# Shaping a minibinder against a Treponema hemerythrin family protein

An aspartate sits in the middle of a helical patch on the target, a hemerythrin family protein from Treponema. With lysines to one side and tyrosines to the other, it offers a hydrogen-bond acceptor where charged and aromatic surfaces meet.

Target sequence: MSEIKGFEWEDSLSVGYNTIDLHHKKLLTIMGQFKDLFDLPQEEYKLKIGKILKNLSDYTYYHFEEEEKVMKEYGYPYLKEHAEIHKSFIKKIREAIVPLASGNIETGLQFYDFLGRWLVEHIAGADHDWAEYIHKEHPEAQF

Starting binder, 78 residues: QNNMTREERLEKLKELAEDFLEDDNPYIDEEYYIEHYEELFDWFYIILKMNDLDYEYEDIREVFDKVFEKFLEKKRRQ

This is the structural model for those sequences.
Amino acid sequence: MSEIKGFEWEDSLSVGYNTIDLHHKKLLTIMGQFKDLFDLPQEEYKLKIGKILKNLSDYTYYHFEEEEKVMKEYGYPYLKEHAEIHKSFIKKIREAIVPLASGNIETGLQFYDFLGRWLVEHIAGADHDWAEYIHKEHPEAQF
Amino acid sequence: QNNMTREERLEKLKELAEDFLEDDNPYIDEEYYIEHYEELFDWFYIILKMNDLDYEYEDIREVFDKVFEKFLEKKRRQ
């Protein structure tokens, strides 16, 4: 078995809204692509790590914008606090690209583990908070 | 590798820029990429330097700009 932890979709991660669940699945797919880099020779890894982190940053930005739109549309009271968490995470991804491109695979593995744990914990926690609010206050909502 | 002409080196640089900018996110419009152009260029430049790809800054900027323009045209058509 691989010693590198995978971050796979589980039904318990579902927030009950199809569009957002699809975004979360795509983020975990990009994490799988990140994981695959660790099987590569160091030289090839160094050329590819930047693109994976760019793709993660871009898709995370898109996904967070869409999440925040639904929170705003349905009046989630803690949108501002949630958006600050989102902004902080994107900043961490973007700030990591230069150090990781100049580093070794082990440094990349440490950041991969951080990102994967953060994503799963955020989806299971804070994302369920806004989703539970919308389910309760707007039971007819669909997206 | 040691025998590459300037034309061959610039064609490889173009391929690297194309791969870096490959559109995996069709839902993101061109305004996002225009807003982040300088960050994307700095990113690409540093990745090249960290991998010992010895291109002149002016060549990197010129090739990246041409590839970026084509990338934006593709985004507009989505």

All structures and binding effects described here come from computational prediction, not from experiment.

The aspartate is target D58, and at the start it accepts hydrogen bonds from binder Y32 and Y33 in helix 2. Further along that helix, binder W43 lies against target L53, K54 and I97. Binder D19 in helix 1 and E22 in the following loop form salt bridges with target K51, while the loop continues over target Y59 and Y62. Each candidate is made from, and compared with, the best design so far, called the parent sequence.

## 1. Y27L/Y33N/N51E

Here Y27L/Y33N/N51E is examined, and predicted binding is diminished. In the parent sequence, loop residue Y27 rests on target Y62, while in helix 2 Y33 hydrogen-bonds to target D58 and N51 lies against target K46 and L47. The candidate cannot be placed reliably on the target, so its new contacts are unknown and no single replacement can be blamed. None is kept.

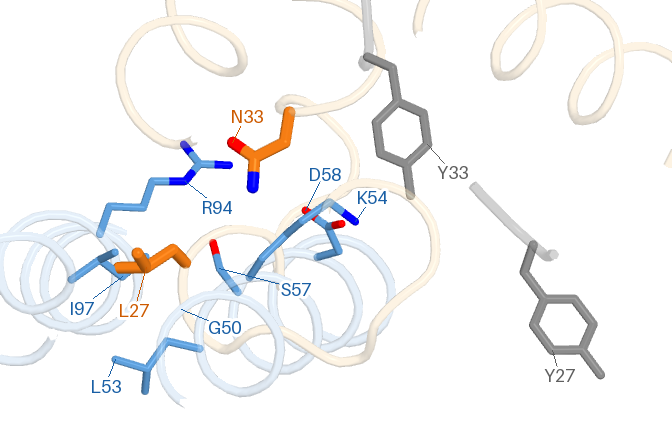
Y27L and Y33N laid onto the parent pose near target K54, D58 and R94, with old side chains gray, new ones orange and target residues blue. Each close-up shows one of several predicted models, with close polar atoms joined by dashes; the text counts only contacts that most of the models share.

## 2. E22V/Y33W/L53D

Engineered into the parent sequence, E22V/Y33W/L53D is predicted to loosen binding. Valine cannot keep the loop's salt bridge to target K51, and tryptophan lacks the hydroxyl that binder Y33 offers target D58. Binder L53, in a loop, only grazes target L47 before the change. Lost polar contacts are a plausible cause, but the candidate's placement is too uncertain to tell. The starting design stays.

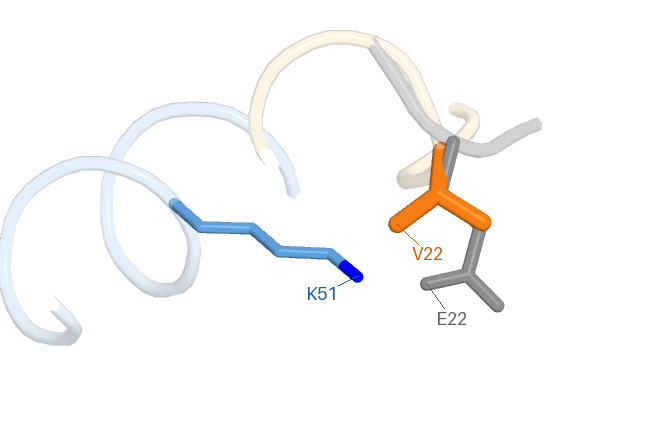
E22V laid onto the parent pose beside target K51.

## 3. I47V

I47V likely makes the design a tighter binder. Binder I47, in helix 2, sits against target G50, whereas valine, one carbon smaller, only brushes target G50 and I97. Nearby, binder I46 moves from target V98 to I97, and binder M50 gains contact with target A101.

Glycine leaves the target's helix backbone exposed, so a smaller residue opposite it may let the neighbouring side chains settle more comfortably. I47V is carried forward.

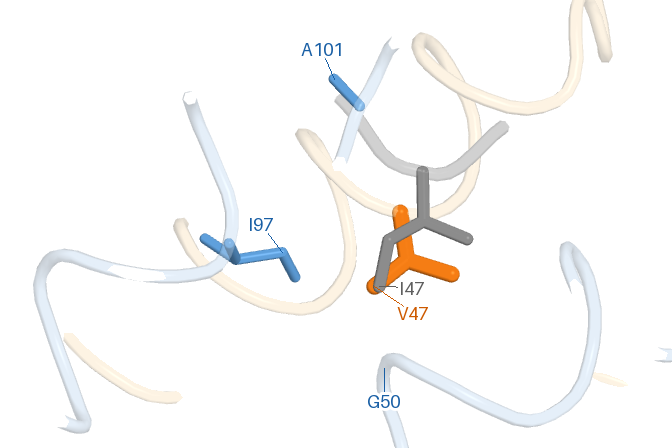
I47V with target G50, I97 and A101.

## 4. P26D/I28Q/M50N

With P26D/I28Q/M50N, predicted binding goes down. Binder loop position 26 has no lasting contact in either form. Binder I28 lies against target D58 and Y62, and glutamine keeps the ring contact while hydrogen-bonding to the aspartate's backbone. In helix 2, M50N retains target A101 but trades target I49 for a hydrogen bond to the backbone of target V98.

Amides must shed water to make such bonds, which may cancel their benefit. The candidate is set aside.

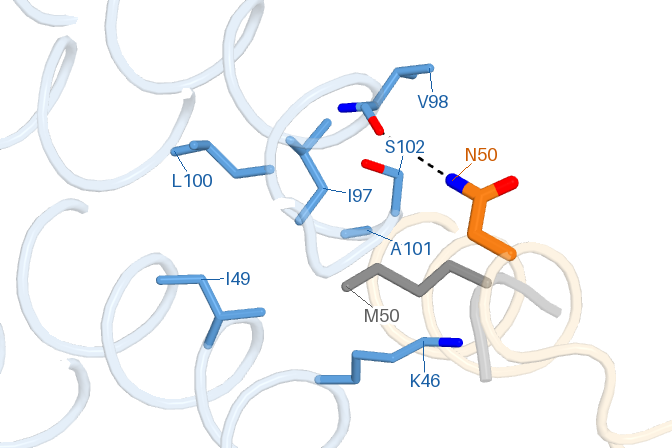
M50N with target I49, V98 and A101.

## 5. E11K/N25F/W43M

The mutant E11K/N25F/W43M is classed as affinity-enhancing in the prediction. Binder N25 reaches only target Y59, but phenylalanine spreads from the loop across target K26, N55, D58 and Y59. In helix 2, W43 hydrogen-bonds to the backbone of target G50 and contacts target L53, K54, R94 and I97, while the slimmer methionine meets target L53 and S57. Binder position 11, in helix 1, stays off the interface.

The gain comes despite lost salt bridges from binder E22 to target K51 and from binder E39 to target R94. The new ring may compensate, although its effect is not isolated. All three replacements are carried forward.

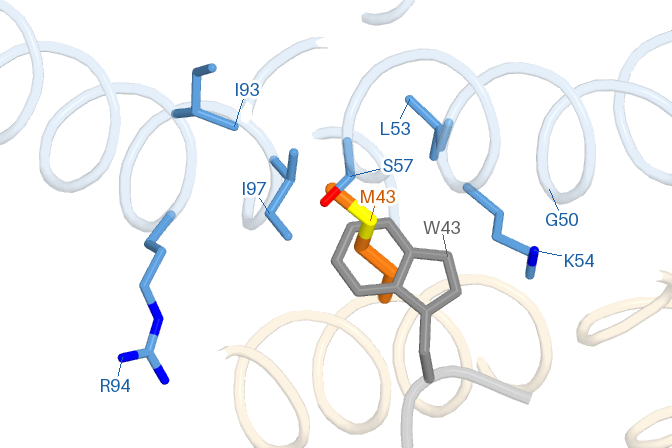
W43M with target L53, K54, S57 and I97.

## 6. L21I/D24N/E38D

Here L21I/D24N/E38D is examined, and modelled binding is greatly diminished. In the parent sequence, loop residue D24 forms a salt bridge with target K51 and a hydrogen bond with target N55. Binder L21 leans on target K54, and binder E38 skims target R94. Asparagine removes a charge, and branching near the backbone may disturb the end of helix 1, but no dependable pose emerges to check either idea. The parent sequence stands.

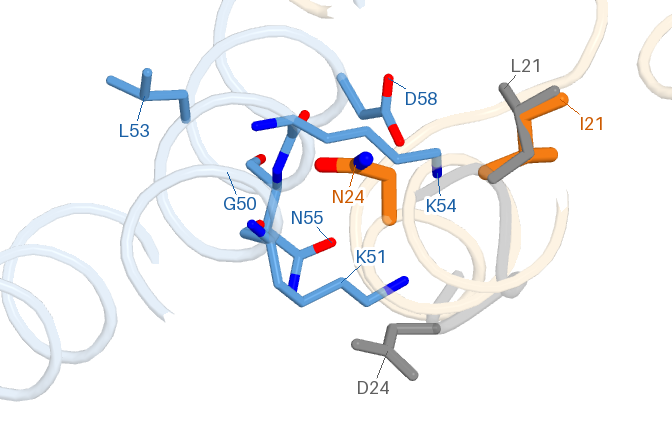
D24N and L21I laid onto the parent pose near target K51, K54 and N55.

## 7. F20H/I28F/E38Y

Introduced into the parent sequence, F20H/I28F/E38Y is expected to loosen binding sharply. Binder F20, in helix 1, covers target G50 and K54, binder I28 meets target Y62, and binder E38 hardly reaches target R94. Histidine may be too polar for the first site, or phenylalanine too bulky for the second. Without a trustworthy placement these remain guesses, and the candidate is dropped.

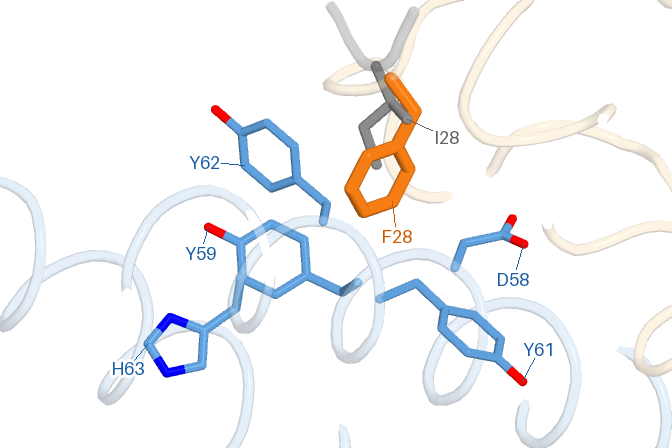
I28F laid onto the parent pose near target D58, Y61 and Y62.

## 8. F25Y/E35V/K49A

F25Y/E35V/K49A is predicted to make a looser binder. Tyrosine touches the same target residues as binder F25. In helix 2, E35V removes a like charge near target E65 and adds contact with target Y61, while K49A leaves a faint touch on target A101 unchanged. Binder H36 even gains a hydrogen bond to target D58. These contacts do not explain the decline, and nothing is kept.

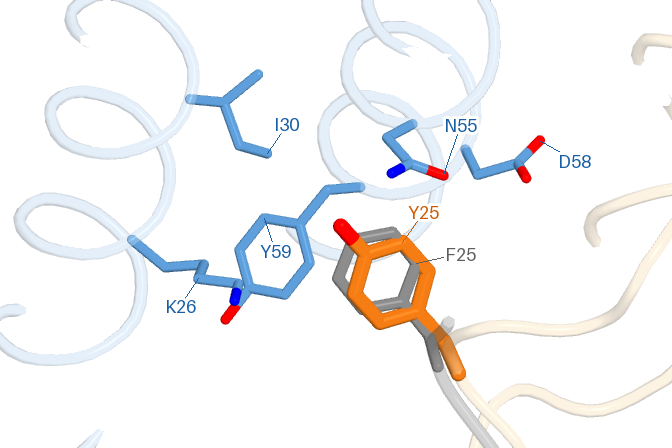
F25Y with target K26, N55, D58 and Y59.

## 9. F25L/E35K/E39A/L40Q

For F25L/E35K/E39A/L40Q, computed binding stays about level. Leucine at binder position 25 keeps target N55 and Y59 but gives up target K26 and D58. E39A removes contact with target Y61 and R94. In return, E35K relieves the like-charge pairing with target E65, and L40Q turns a glancing contact with target D58 into a hydrogen bond, while binder Y32 also bonds to that aspartate. Gains and losses may cancel, and the parent sequence is retained.

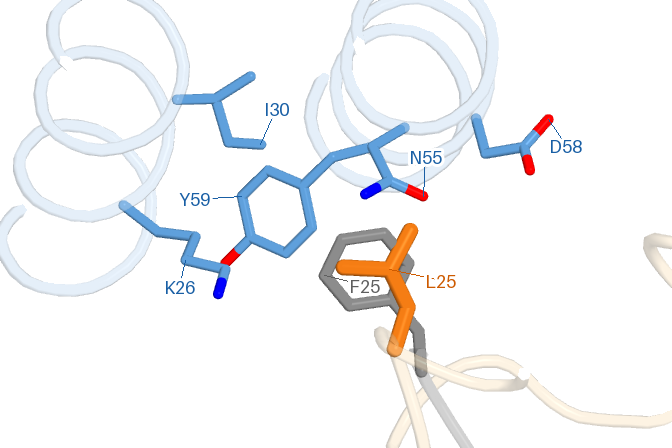
F25L with target K26, N55, D58 and Y59.

## 10. Y27E/L40Y/D42K/M50A

The prediction classes Y27E/L40Y/D42K/M50A as strongly affinity-enhancing. Binder Y27 lies on target Y59 and Y62, and glutamate keeps the latter while forming a salt bridge with target K26. Where binder L40 scarcely reaches target K54 and D58, tyrosine rests against both and hydrogen-bonds to the aspartate. D42K gives up a salt bridge to target R94. Binder M50 contacts target K46, I49, L100 and G103, whereas alanine sits by target S102 and makes a backbone hydrogen bond with target K46.

The pose shifts too. Binder D19 takes over from D24 in pairing with target K51, and binder F20 gains a backbone hydrogen bond with target K54. The benefit may lie in this overall reseating, and all four replacements are carried forward.

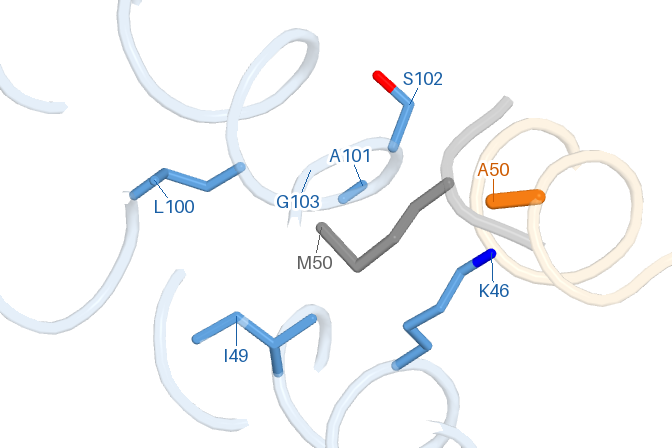
M50A with target K46, I49, L100 and S102.

## 11. L16K/L21V/E39Y

Here L16K/L21V/E39Y is examined, and predicted binding is much diminished. In helix 1, L16K loses a light touch on target L47, and L21V exchanges a backbone hydrogen bond with target K54 for marginal contacts. E39Y reduces a salt bridge with target R94 to simple packing. Binder D19 and E22 also lose their salt bridges to target K51, suggesting a disturbance around the end of helix 1 that new backbone bonds do not repair. The parent sequence stays.

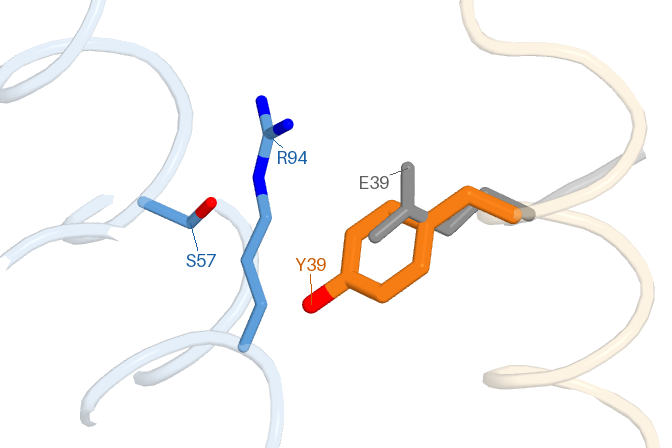
E39Y with target S57 and R94.

## 12. D19S/F25D/A50E

Built into the parent sequence, D19S/F25D/A50E loosens modelled binding. Serine loses the salt bridge to target K51. Binder F25 covers target K26, I30, N55 and Y59, but aspartate only pairs with that lysine, and binder E27 loses its own bridge to it. A50E adds contact with target A101 but drops the backbone bond with target K46. The loop seems to surrender a broad contact merely to relocate a salt bridge. The candidate is not kept.

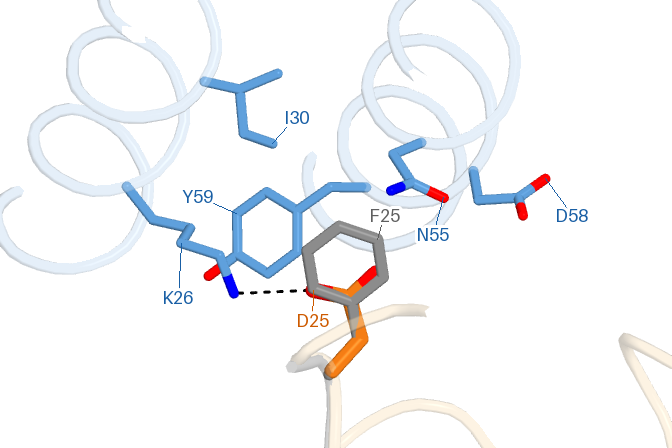
F25D with target K26, I30, N55 and Y59.

## 13. E39D

E39D likely leaves the binder neither tighter nor looser. Binder E39 reaches from helix 2 to form a salt bridge with target R94, while the shorter aspartate makes no stable contact. Since this replacement comes alone, it suggests that the bridge contributes little, as is common for ion pairs exposed to water. The parent sequence keeps E39.

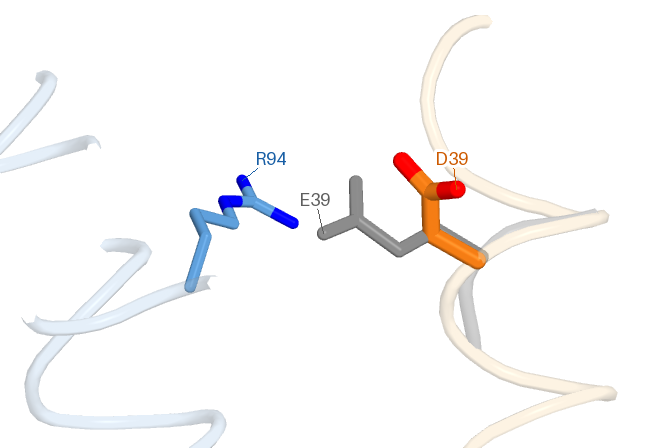
E39D with target R94.

## 14. D19G/F25V/Y32R

With D19G/F25V/Y32R, predicted binding falls steeply. Glycine removes the salt bridge from helix 1 to target K51, and valine retains only target Y59 from the patch under binder F25. Y32R loses the hydrogen bond to target D58, and although the arginine pairs with target E65, it also brings positive charge close to target R94. Binder F20 and L21 lose their backbone bonds with target K54. The damage probably accumulates across these sites, and the candidate is discarded.

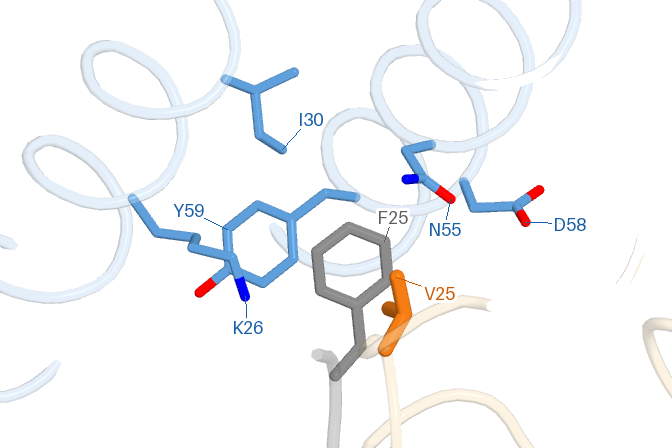
F25V with target K26, I30, N55 and Y59.

## 15. P26D

The mutant P26D is classed as roughly neutral for predicted affinity. Binder P26 just grazes target K26, and aspartate finds no steady partner despite that nearby positive charge. Binder D24 loses a backbone hydrogen bond with the same lysine, apparently at little cost. This tolerance hints that I28Q or M50N caused the decline of candidate 4, although the background differs. Proline stays.

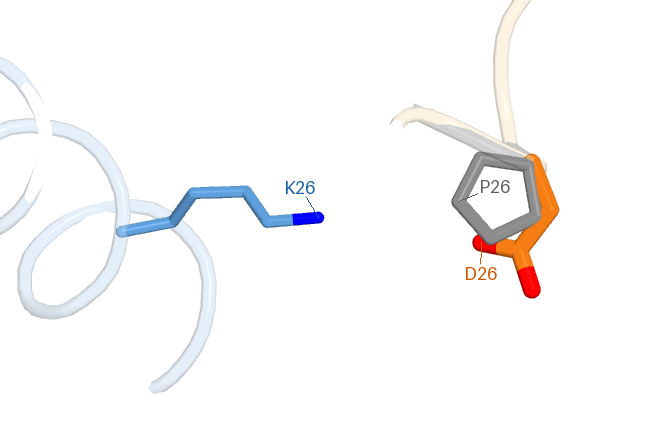
P26D with target K26.

## 16. I46F/V47I/A50R

Here I46F/V47I/A50R is examined, and computed binding is severely diminished. In the parent sequence, I46 lightly touches target V98 and A101, V47 skims target K46, L47 and G50, and A50 sits by target K46 and S102. The candidate adopts a different pose, with binder F46 on target Y61 and Y62, binder I47 on target D58 and Y59, and binder R50 on target Y61. Every replacement adds bulk, so this end of helix 2 may no longer fit its former seat. None is kept.

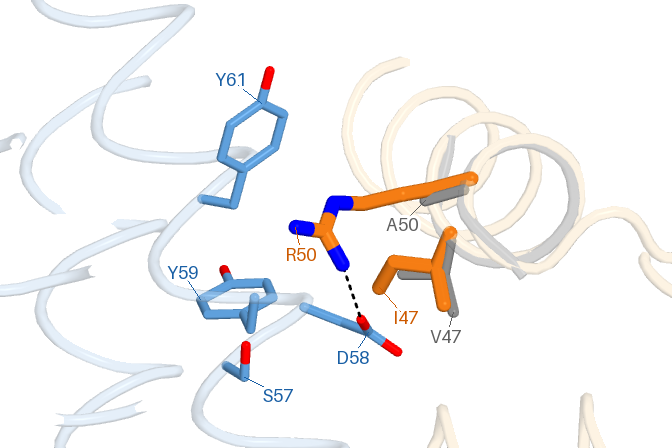
A50R and V47I near target D58, Y59 and Y61, with the old binder laid onto the new pose.

## 17. L21R/E22K/Y33N/Y40F

Engineered into the parent sequence, L21R/E22K/Y33N/Y40F is predicted to loosen binding greatly. Binder L21 has a backbone bond with target K54 and binder E22 pairs with target K51, so the new positive charges would face lysines. Y40F removes the hydroxyl available to target D58, which binder Y33 only brushes. Repulsion and a lost hydrogen bond are reasonable suspects, but the new complex cannot be modelled with confidence. The parent sequence stands.

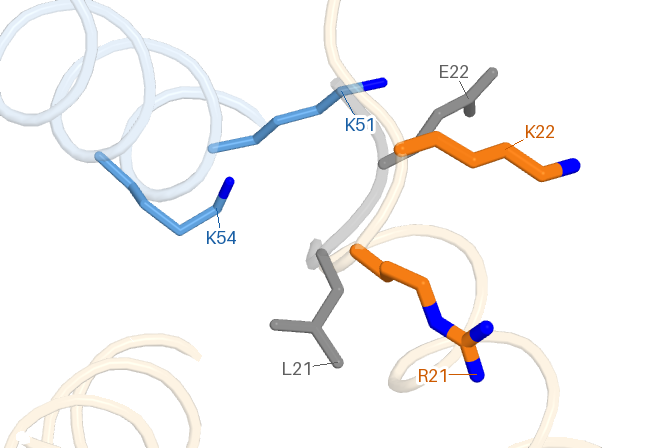
E22K and L21R laid onto the parent pose beside target K51 and K54.

## 18. E22D

E22D is expected to make the binder neither tighter nor looser. The shorter acid keeps the loop's salt bridge to target K51, and binder M43 gains contact with target L53. Charge appears to matter more than reach here. The replacement is not carried forward.

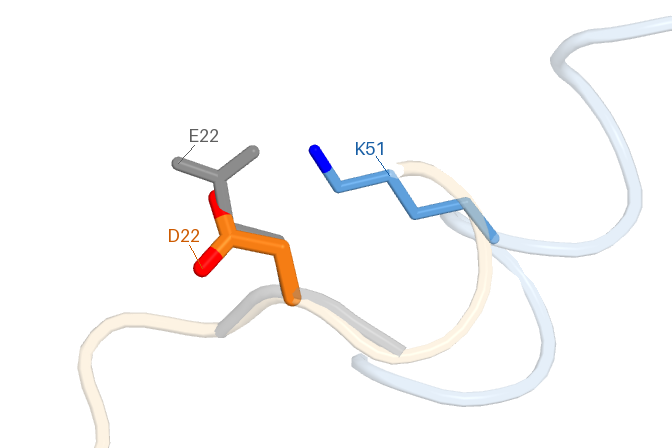
E22D with target K51.

## The final design and what the target favors

The best design is candidate 10, which carries E11K/N25F/Y27E/L40Y/D42K/W43M/I47V/M50A relative to the start. It is predicted to bind far better than the starting design, and its interface is modelled with confidence.

Final sequence: QNNMTREERLKKLKELAEDFLEDDFPEIDEEYYIEHYEEYFKMFYIVLKANDLDYEYEDIREVFDKVFEKFLEKKRRQ

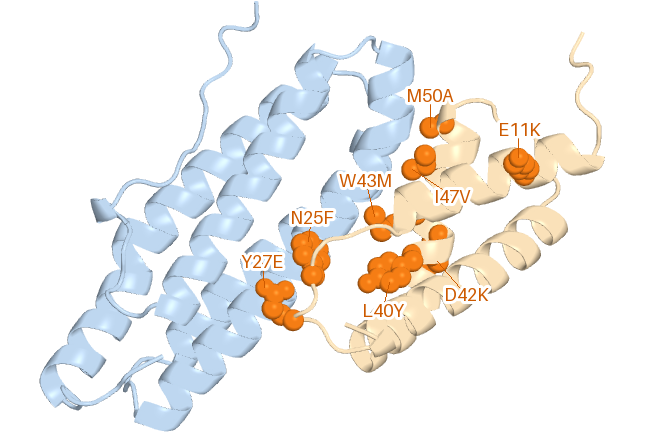
The final complex, with the target pale blue, the binder pale orange and side chains that differ from the start shown as orange spheres.

At the centre of the site, the predictions favor tyrosines at binder positions 32 and 40, which both cover target D58 and hydrogen-bond to it. Beside target K51 and K54, they favor acids at binder positions 19 and 22, with either length accepted at 22, together with the hydrophobic binder residues F20 and L21. In the binder loop, F25 spans target K26, I30, N55 and Y59, E27 pairs with target K26, and I28 lies against target D58 and Y62. Toward the end of helix 2, the preferred binder residues are a flexible M43 and compact V47 and A50, with N51 resting on target K46 and L47. Binder positions 26 and 39 each tolerate aspartate.

The predictions argue against positive charges facing target K51 and K54, against aspartate or valine in place of binder F25, against removing the hydrogen-bond donors to target D58, and against added bulk at the end of helix 2. Among the retained replacements only I47V is tested alone, so most of these preferences are inferences from changes made together.